Mutating a minibinder against a YbaB/EbfC family protein

The binder covers a patch of two helical stretches and a glycine-rich loop, where tyrosines and small nonpolar side chains lie beside a pair of arginines. This surface belongs to the target, a YbaB/EbfC DNA-binding family protein from Actinomycetospora.

Target sequence: MSAPARGGYAAWVSWLEAFRRGEDPSTEGLGPVRGGFGSYVEARLLERLSTAFAERVRQWQAALGDRIVAQPPDGPVAAAALFQDAVVRLEPLSRLADSPLLPRALAVSMHDMLRTVREGARSALDEAWRRGLEDVHAPGMPAQRRVDPMVRRPGVVTGR

Starting minibinder, 77 residues: SSYEERMFKKRANQLLDQLLDAVEDIVRSGGSEAAREEFSRIVEKNSAFIEEIKANASLFDPLDLKKMESFLEEFGN

This is the structural model for those sequences.
Amino acid sequence: MSAPARGGYAAWVSWLEAFRRGEDPSTEGLGPVRGGFGSYVEARLLERLSTAFAERVRQWQAALGDRIVAQPPDGPVAAAALFQDAVVRLEPLSRLADSPLLPRALAVSMHDMLRTVREGARSALDEAWRRGLEDVHAPGMPAQRRVDPMVRRPGVVTGR
Amino acid sequence: SSYEERMFKKRANQLLDQLLDAVEDIVRSGGSEAAREEFSRIVEKNSAFIEEIKANASLFDPLDLKKMESFLEEFGN
Repeated sequence: MSAPARGGYAAWVSWLEAFRRGEDPSTEGLGPVRGGFGSYVEARLLERLSTAFAERVRQWQAALGDRIVAQPPDGPVAAAALFQDAVVRLEPLSRLADSPLLPRALAVSMHDMLRTVREGARSALDEAWRRGLEDVHAPGMPAQRRVDPMVRRPGVVTGR
Repeated sequence: SSYEERMFKKRANQLLDQLLDAVEDIVRSGGSEAAREEFSRIVEKNSAFIEEIKANASLFDPLDLKKMESFLEEFGN
């Protein structure tokens, strides 16, 4: 059984495969991206890192969205608690963005993305509990059981 | 000549992409024999072109060429 390739690019690829699976592998033993590779290989590795990071962020956003739909927060305390839990789940991504192994431009881009999605999460959670408050204040509109969808097509009045 | 030089670099970068893809497949498969055989096939198919790239090394980042050579040594059979 052959061992994985030593150093450099192959080590980063191995790390990326684990990272894409949702694992948070250590960067210990990896080399810096800038200055560790030629310009063409560096650009390719940076593209791989950027893509994997964005996918992890999308997974985080989807998980939070699913959680809000499943059990919307019923007030500002619940929304704040859910926000804090969501932010904790971003910590592995923040650690990567802070890594000295990454060039500054990529790190800035990652931090910008994290800031944007945190702001969006706060807004989504605030909107979710406020919308629930509006539903409570709309008399005659209690929560309804979900019923099987009965697809009713608009009738086409034909010569029957 | 400038057009010809750009086209040569483009072909060389396409080969480097193929080699990098094959290395990624080796890593992803845990070093499978099939993935290593595909790497070897790409190298054999392009052996003359690889020599041409080495003969024109000044057109390329020396670290990219060194990485390509290290892949050839490590994964080539």

Every structure and binding effect here is computed, not measured. Target residues are always labelled as such, and all others are the binder's. Each mutant is made from the incumbent, the best design so far, and compared with it.

Problem: L20→R/F75→W: keep or toss, binding-wise?

Solution: Toss; predicted binding worsens greatly. In the incumbent, L20 of helix 1 rests against target Y9 and R44, while F75 of helix 3 has no stable contact. The mutant cannot be placed reliably, perhaps because arginine brings positive charge next to target R44.

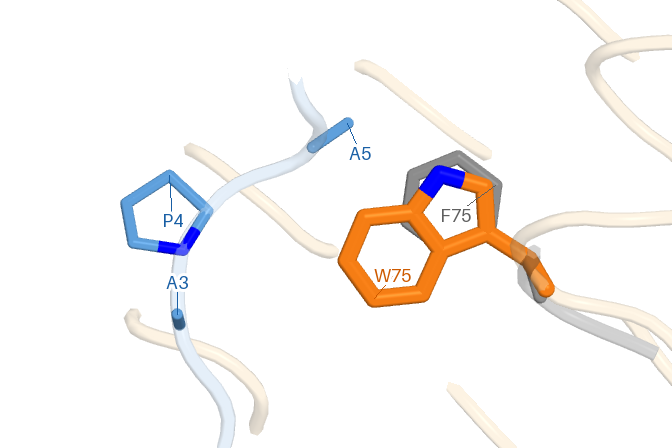
F75→W laid onto the incumbent's pose near target A3, P4 and A5, with the old side chain gray, the new one orange and target residues blue. Each close-up shows one of several predicted models, with close polar atoms joined by dashes; only those that persist from model to model count as bonds in the text.

Problem: Does N13→G/V27→D/L63→E/E74→D improve binding, or is it a liability?

Solution: It is a severe predicted liability. V27 normally sits against target A10, V13 and S14, and L63 against target F37 and G38. No dependable complex emerges. Charging these largely nonpolar contacts is a plausible cause, and glycine may also weaken helix 1.

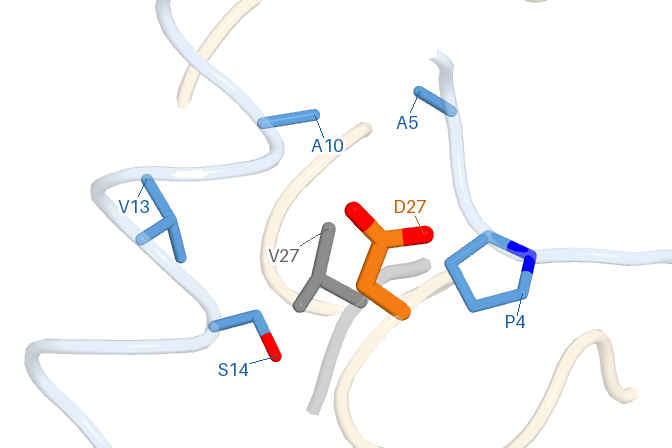
V27→D overlaid on the incumbent's pose, near target A10, V13 and S14.

Problem: Is the N13→A/D61→Y/L63→Y/E74→F mutant worse at binding than the incumbent?

Solution: Yes, it is predicted to be far worse. The loop residue D61 hydrogen-bonds to target S39, a job that a bulky tyrosine may be unable to do. The mutant's position is uncertain, so any of the four mutations could be responsible.

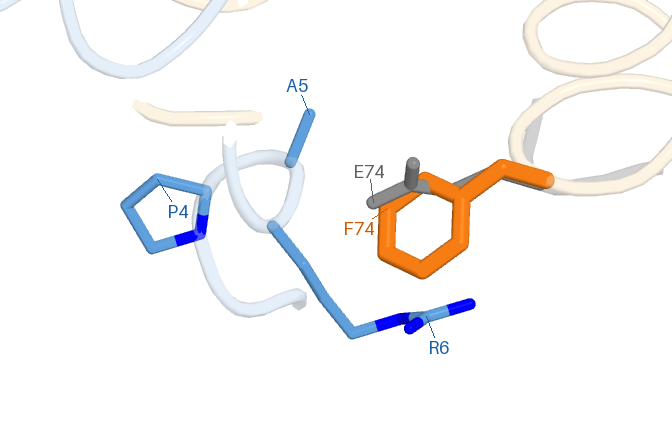
E74→F overlaid on the incumbent's pose, near target P4, A5 and R6.

Problem: Please excuse the basic question, but what does D17→T/L20→M/R28→K/D64→A do to affinity?

Solution: It sharply reduces predicted affinity. D17 forms a salt bridge with target R44, and D64 hydrogen-bonds to the backbone of target Y40 and V41. Losing both carboxylates may be why the mutant finds no convincing fit.

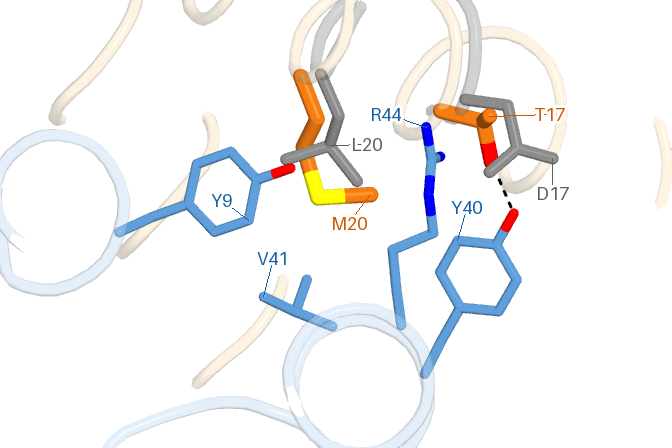
L20→M and D17→T beside target Y9, Y40, V41 and R44.

Problem: Can you say what N13→W/E24→A/V27→I/L63→S does to the interaction?

Solution: It loosens the modelled interaction greatly. Alanine cannot supply E24's hydrogen bond to target Y9 or its salt bridges to target R44 and R48, and serine offers target F37 little nonpolar surface. These are only likely causes, since the mutant has no trustworthy placement.

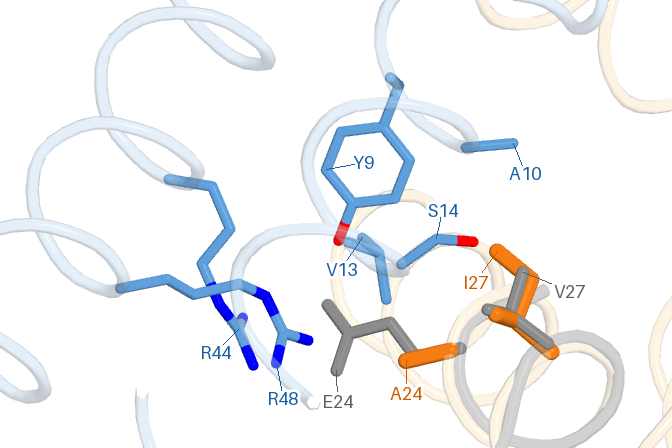
V27→I and E24→A with target Y9, V13, R44 and R48.

Problem: Does D21→A/F75→L compromise recognition of the target?

Solution: Yes, predicted recognition is compromised. D21 pairs with target R44 and R48, whereas alanine only grazes the first of them. Position 75 has no lasting contact before or after, so the lost salt bridges are the likelier explanation.

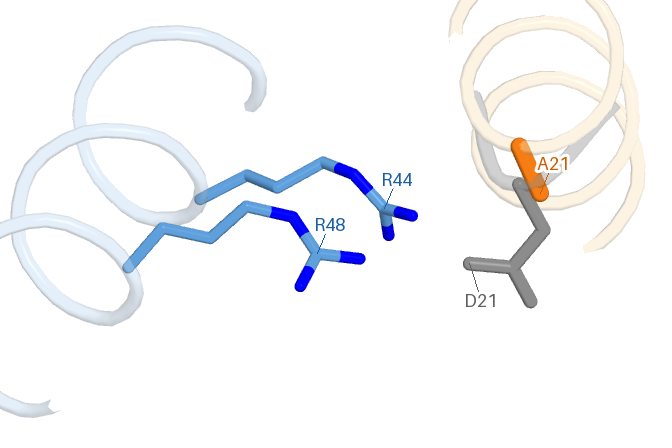
D21→A opposite target R44 and R48.

Problem: E24→D/K67→E: keep or toss?

Solution: Keep; predicted binding improves greatly, and this mutant becomes the incumbent. The shorter D24 retains the bonds to target Y9, R44 and R48. In helix 3, K67 merely leans on target F37, whereas E67 also touches target Y9 and V41 and hydrogen-bonds to the backbone of target Y9. Elsewhere, V23 now meets target Y9, and F75 meets target A10. Glutamate can accept a hydrogen bond from a backbone amide, as lysine's side chain cannot, which may explain the gain, although neither mutation is tested alone.

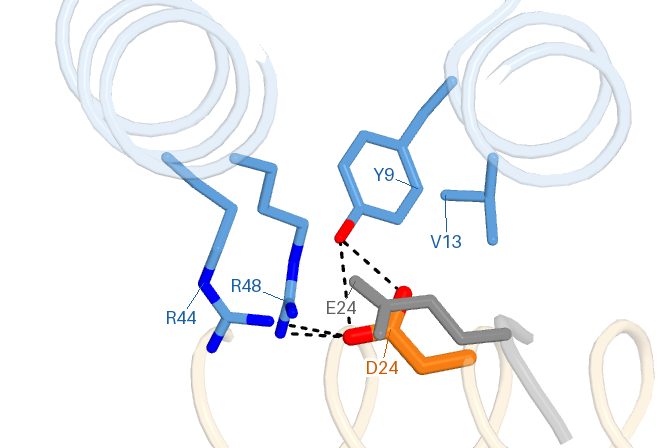
E24→D among target Y9, V13, R44 and R48.

Problem: Does D24→V/D61→L/D64→H/F71→M improve binding, or is it a liability?

Solution: It is a major predicted liability. V24 gives up the salt bridges and the hydrogen bond to target Y9, L61 loses the bond to target S39, and M71 scarcely reaches target Y9. H64 still bonds to the target's backbone, so the damage may lie mostly in the other mutations.

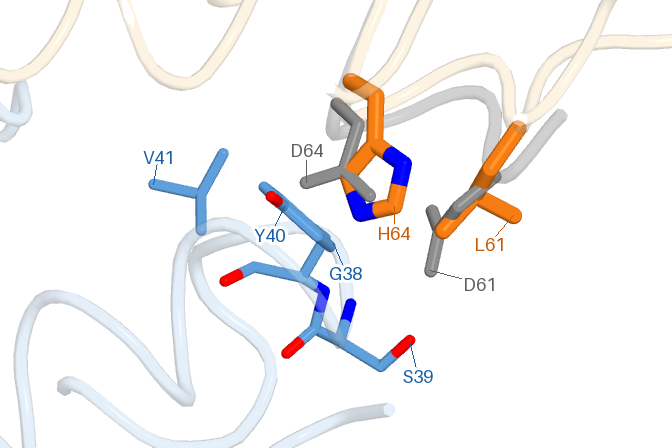
D64→H and D61→L along target G38, S39, Y40 and V41.

Problem: Does the D61→S/L63→M/D64→V/F71→V mutant bind worse than the incumbent?

Solution: Yes, its computed binding is much worse. M63 lies against target F37 and G38, but S61, V64 and V71 all fall out of steady contact. The loss probably reflects the missing hydrogen bonds to the backbone of target S39, Y40 and V41, together with less cover for target Y9.

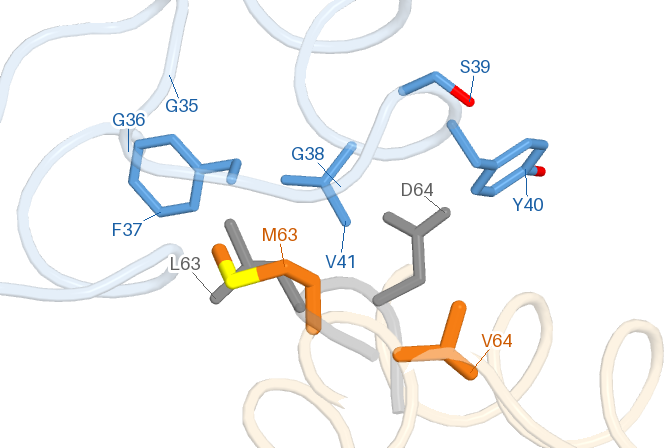
L63→M and D64→V along target residues G35 to V41.

Problem: A basic question, but what does V23→I/V27→H/D61→H/L63→I do to affinity?

Solution: It reduces expected affinity steeply. V23 and V27 fit against the target helix around its A10, where larger side chains may be crowded, and H61 replaces the acid that bonds to target S39. The mutant's own contacts are too uncertain to confirm either idea.

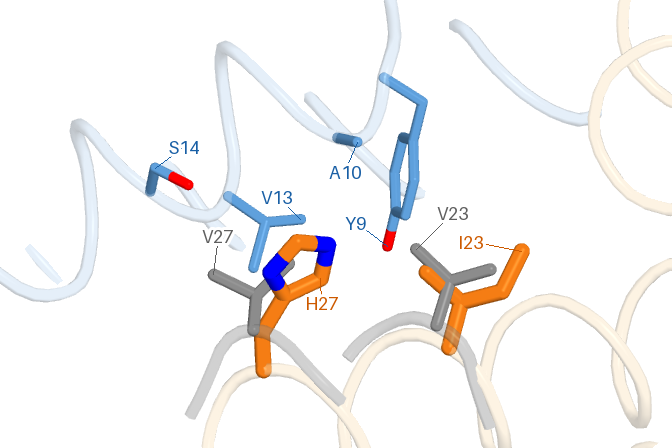
V27→H and V23→I facing target Y9, A10, V13 and S14.

Problem: What does D21→W/V27→I/D64→N/F75→M do to the interaction?

Solution: It loosens the predicted interaction drastically, leaving no reliable arrangement. Tryptophan cannot keep D21's salt bridge to target R44. Asparagine resembles D64 in size but lacks its charge, and may hold the target's backbone amides less well.

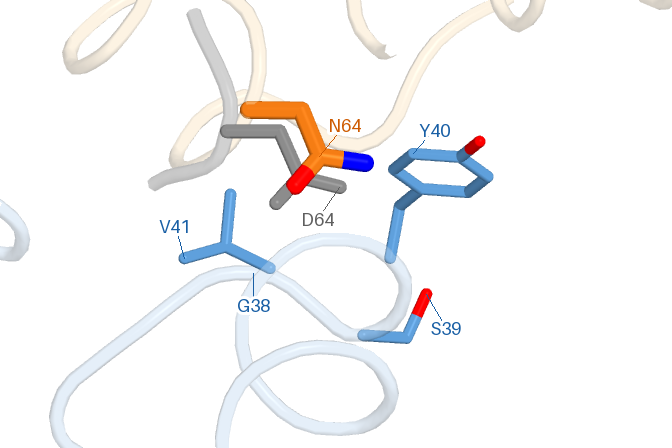
D64→N next to target G38, S39, Y40 and V41.

Problem: Does N13→F/L16→F/L20→F/K54→R compromise recognition?

Solution: No, predicted recognition improves, and all four mutations pass into the new incumbent. F13 and F16 lie against target Y40, as their predecessors do. F20 keeps leucine's contacts with target Y9 and R44 and extends to target Y40 and V41, while R54 in helix 2 stays off the interface. Broad aromatic rings plausibly cover the tyrosines better, outweighing some lost contact with target A10 and F37, but no single mutation can take the credit.

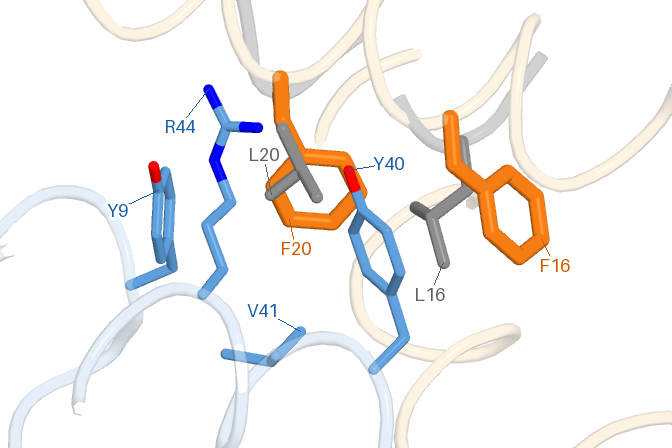
L20→F and L16→F with target Y9, Y40, V41 and R44.

Problem: R28→K/E73→A: keep or toss, binding-wise?

Solution: Either. Predicted binding is about the same, so the incumbent stays. Like R28, K28 touches target E17. It adds a salt bridge there but also approaches the positive target R20, and the two effects may cancel. Position 73 makes no steady contact either way.

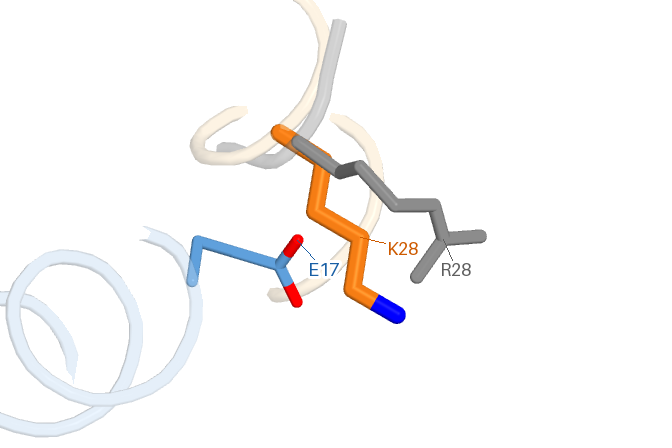
R28→K beside target E17.

Problem: Does F20→M/R28→P/D64→I/E67→Y help binding, or is it a liability?

Solution: It is a large liability in the prediction. I64 and Y67 still touch the target, but neither keeps the hydrogen bonds that the acids make to its backbone, probably a costly loss. M20 also lets go of target V41, and proline may distort helix 1.

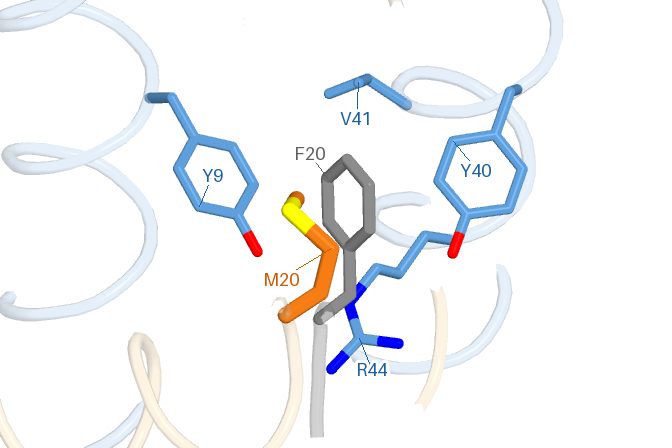
F20→M among target Y9, Y40, V41 and R44.

Problem: Is the F20→D/D24→I/D64→W/E67→F mutant a poorer binder than the incumbent?

Solution: Yes, it is expected to be far poorer. Three hydrogen-bonding acids turn hydrophobic, while the ring lying against target Y9 and Y40 becomes a charged group. Reversing the chemistry at all these sites may be why no credible complex forms.

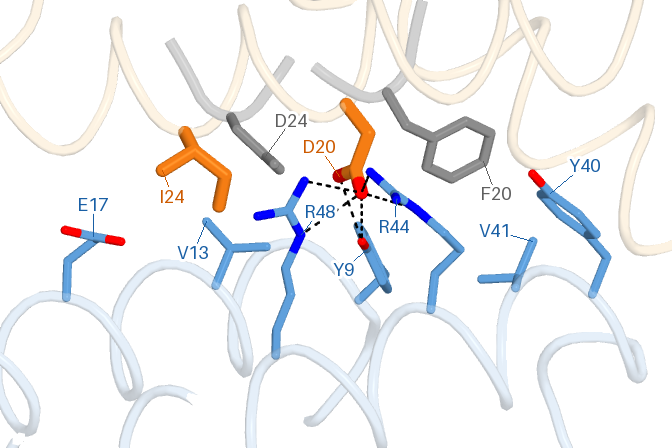
F20→D and D24→I with target Y9, Y40, R44 and R48.

Problem: Forgive the simple question, but what does F16→L/F20→L/D24→E/E33→A do to affinity?

Solution: It leaves predicted affinity about where it is, and the incumbent stands. L16 still touches target Y40, L20 keeps target Y9 and R44, E24 makes the same polar bonds as D24, and position 33 is off the interface. Since three of these mutations restore starting residues, the earlier gains may owe more to E67 and F13, though that is an inference.

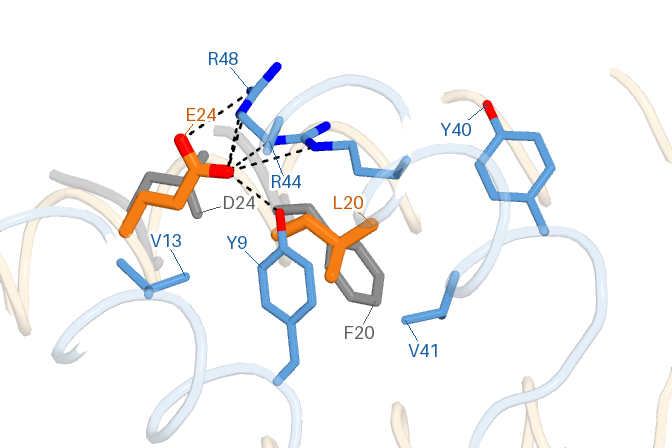
D24→E and F20→L near target Y9, Y40, R44 and R48.

Problem: Can you say how D17→Q/V27→R/D61→T/D64→W affects the interaction?

Solution: It loosens the computed interaction severely, and the binder's placement becomes doubtful. The acids that engage target R44 and the backbone around target S39 are replaced. A long, charged arginine also seems ill suited to V27's place against target A10 and V13.

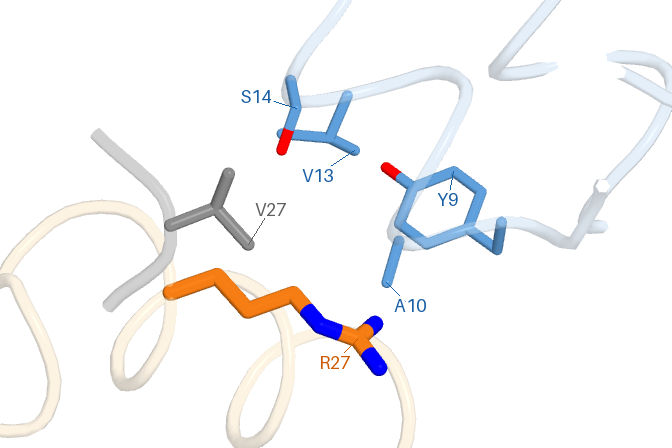
V27→R facing target Y9, A10, V13 and S14.

Problem: Does R28→K/S40→R compromise recognition of the target?

Solution: No, predicted recognition is essentially unaffected, and the incumbent remains. K28 again pairs with target E17 while nearing target R20, and the binder's position 40, in helix 2, makes no regular contact. Lysine and arginine appear interchangeable at position 28.

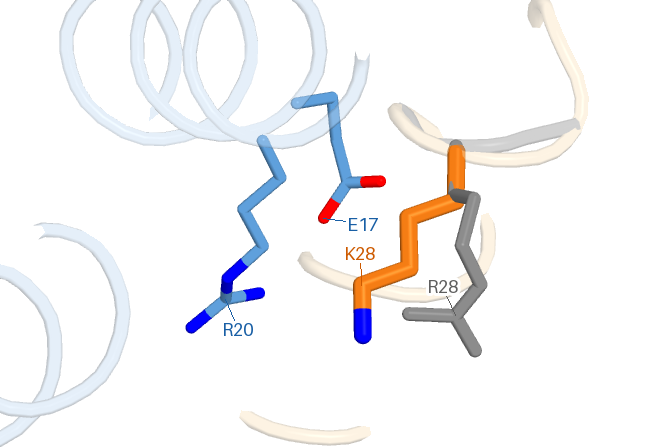
R28→K with target E17 and R20.

Problem: D24→W/F71→Y: keep or toss?

Solution: Toss; predicted binding worsens. W24 spreads over target V13, L16, E17 and R48 and hydrogen-bonds to target E17, while Y71 adds a bond to the backbone of target A10. These new contacts apparently do not repay the loss of D24's salt bridges and its hydrogen bond to target Y9.

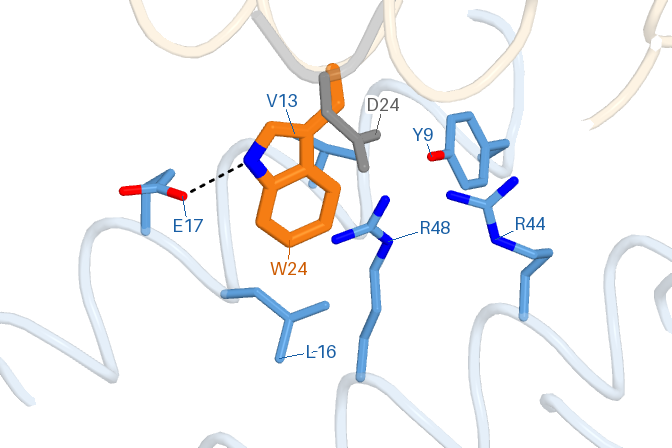
D24→W among target Y9, V13, L16, E17, R44 and R48.

The best design overall is N13→F/L16→F/L20→F/E24→D/K54→R/K67→E. It is predicted to bind far better than the start, and its interface is modelled with confidence.

Final sequence: SSYEERMFKKRAFQLFDQLFDAVDDIVRSGGSEAAREEFSRIVEKNSAFIEEIRANASLFDPLDLKEMESFLEEFGN

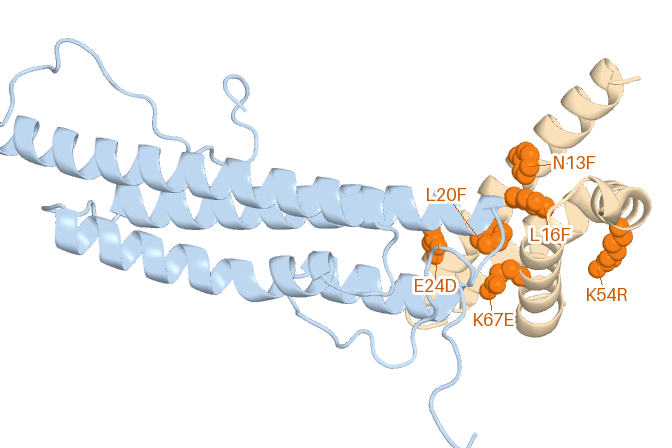
The whole final complex, with the target pale blue, the binder pale orange and side chains that differ from the start as orange spheres.

The predictions favor a binder that covers the target's tyrosines with nonpolar side chains and flanks them with acids. Phenylalanines at 13, 16 and 20 meet target Y40, although leucine seems to serve about as well at 16 and 20. F20, V23 and F71 surround target Y9, the small V27 fits against target A10 and V13, and L63 covers target F37.

The acids do two jobs. D17, D21 and either aspartate or glutamate at 24 pair with the positive patch of target R44 and R48. D61, D64 and E67 hydrogen-bond to the backbone at target S39 to V41 and at target Y9. Positions 33, 40 and 73 of the binder, away from the interface, appear tolerant.

Because the mutations come in groups, these preferences are inferred. With that caution, the predictions disfavor trading the interface acids for uncharged side chains, even ones that touch more surface, and putting charge at the nonpolar positions 20, 27 and 63.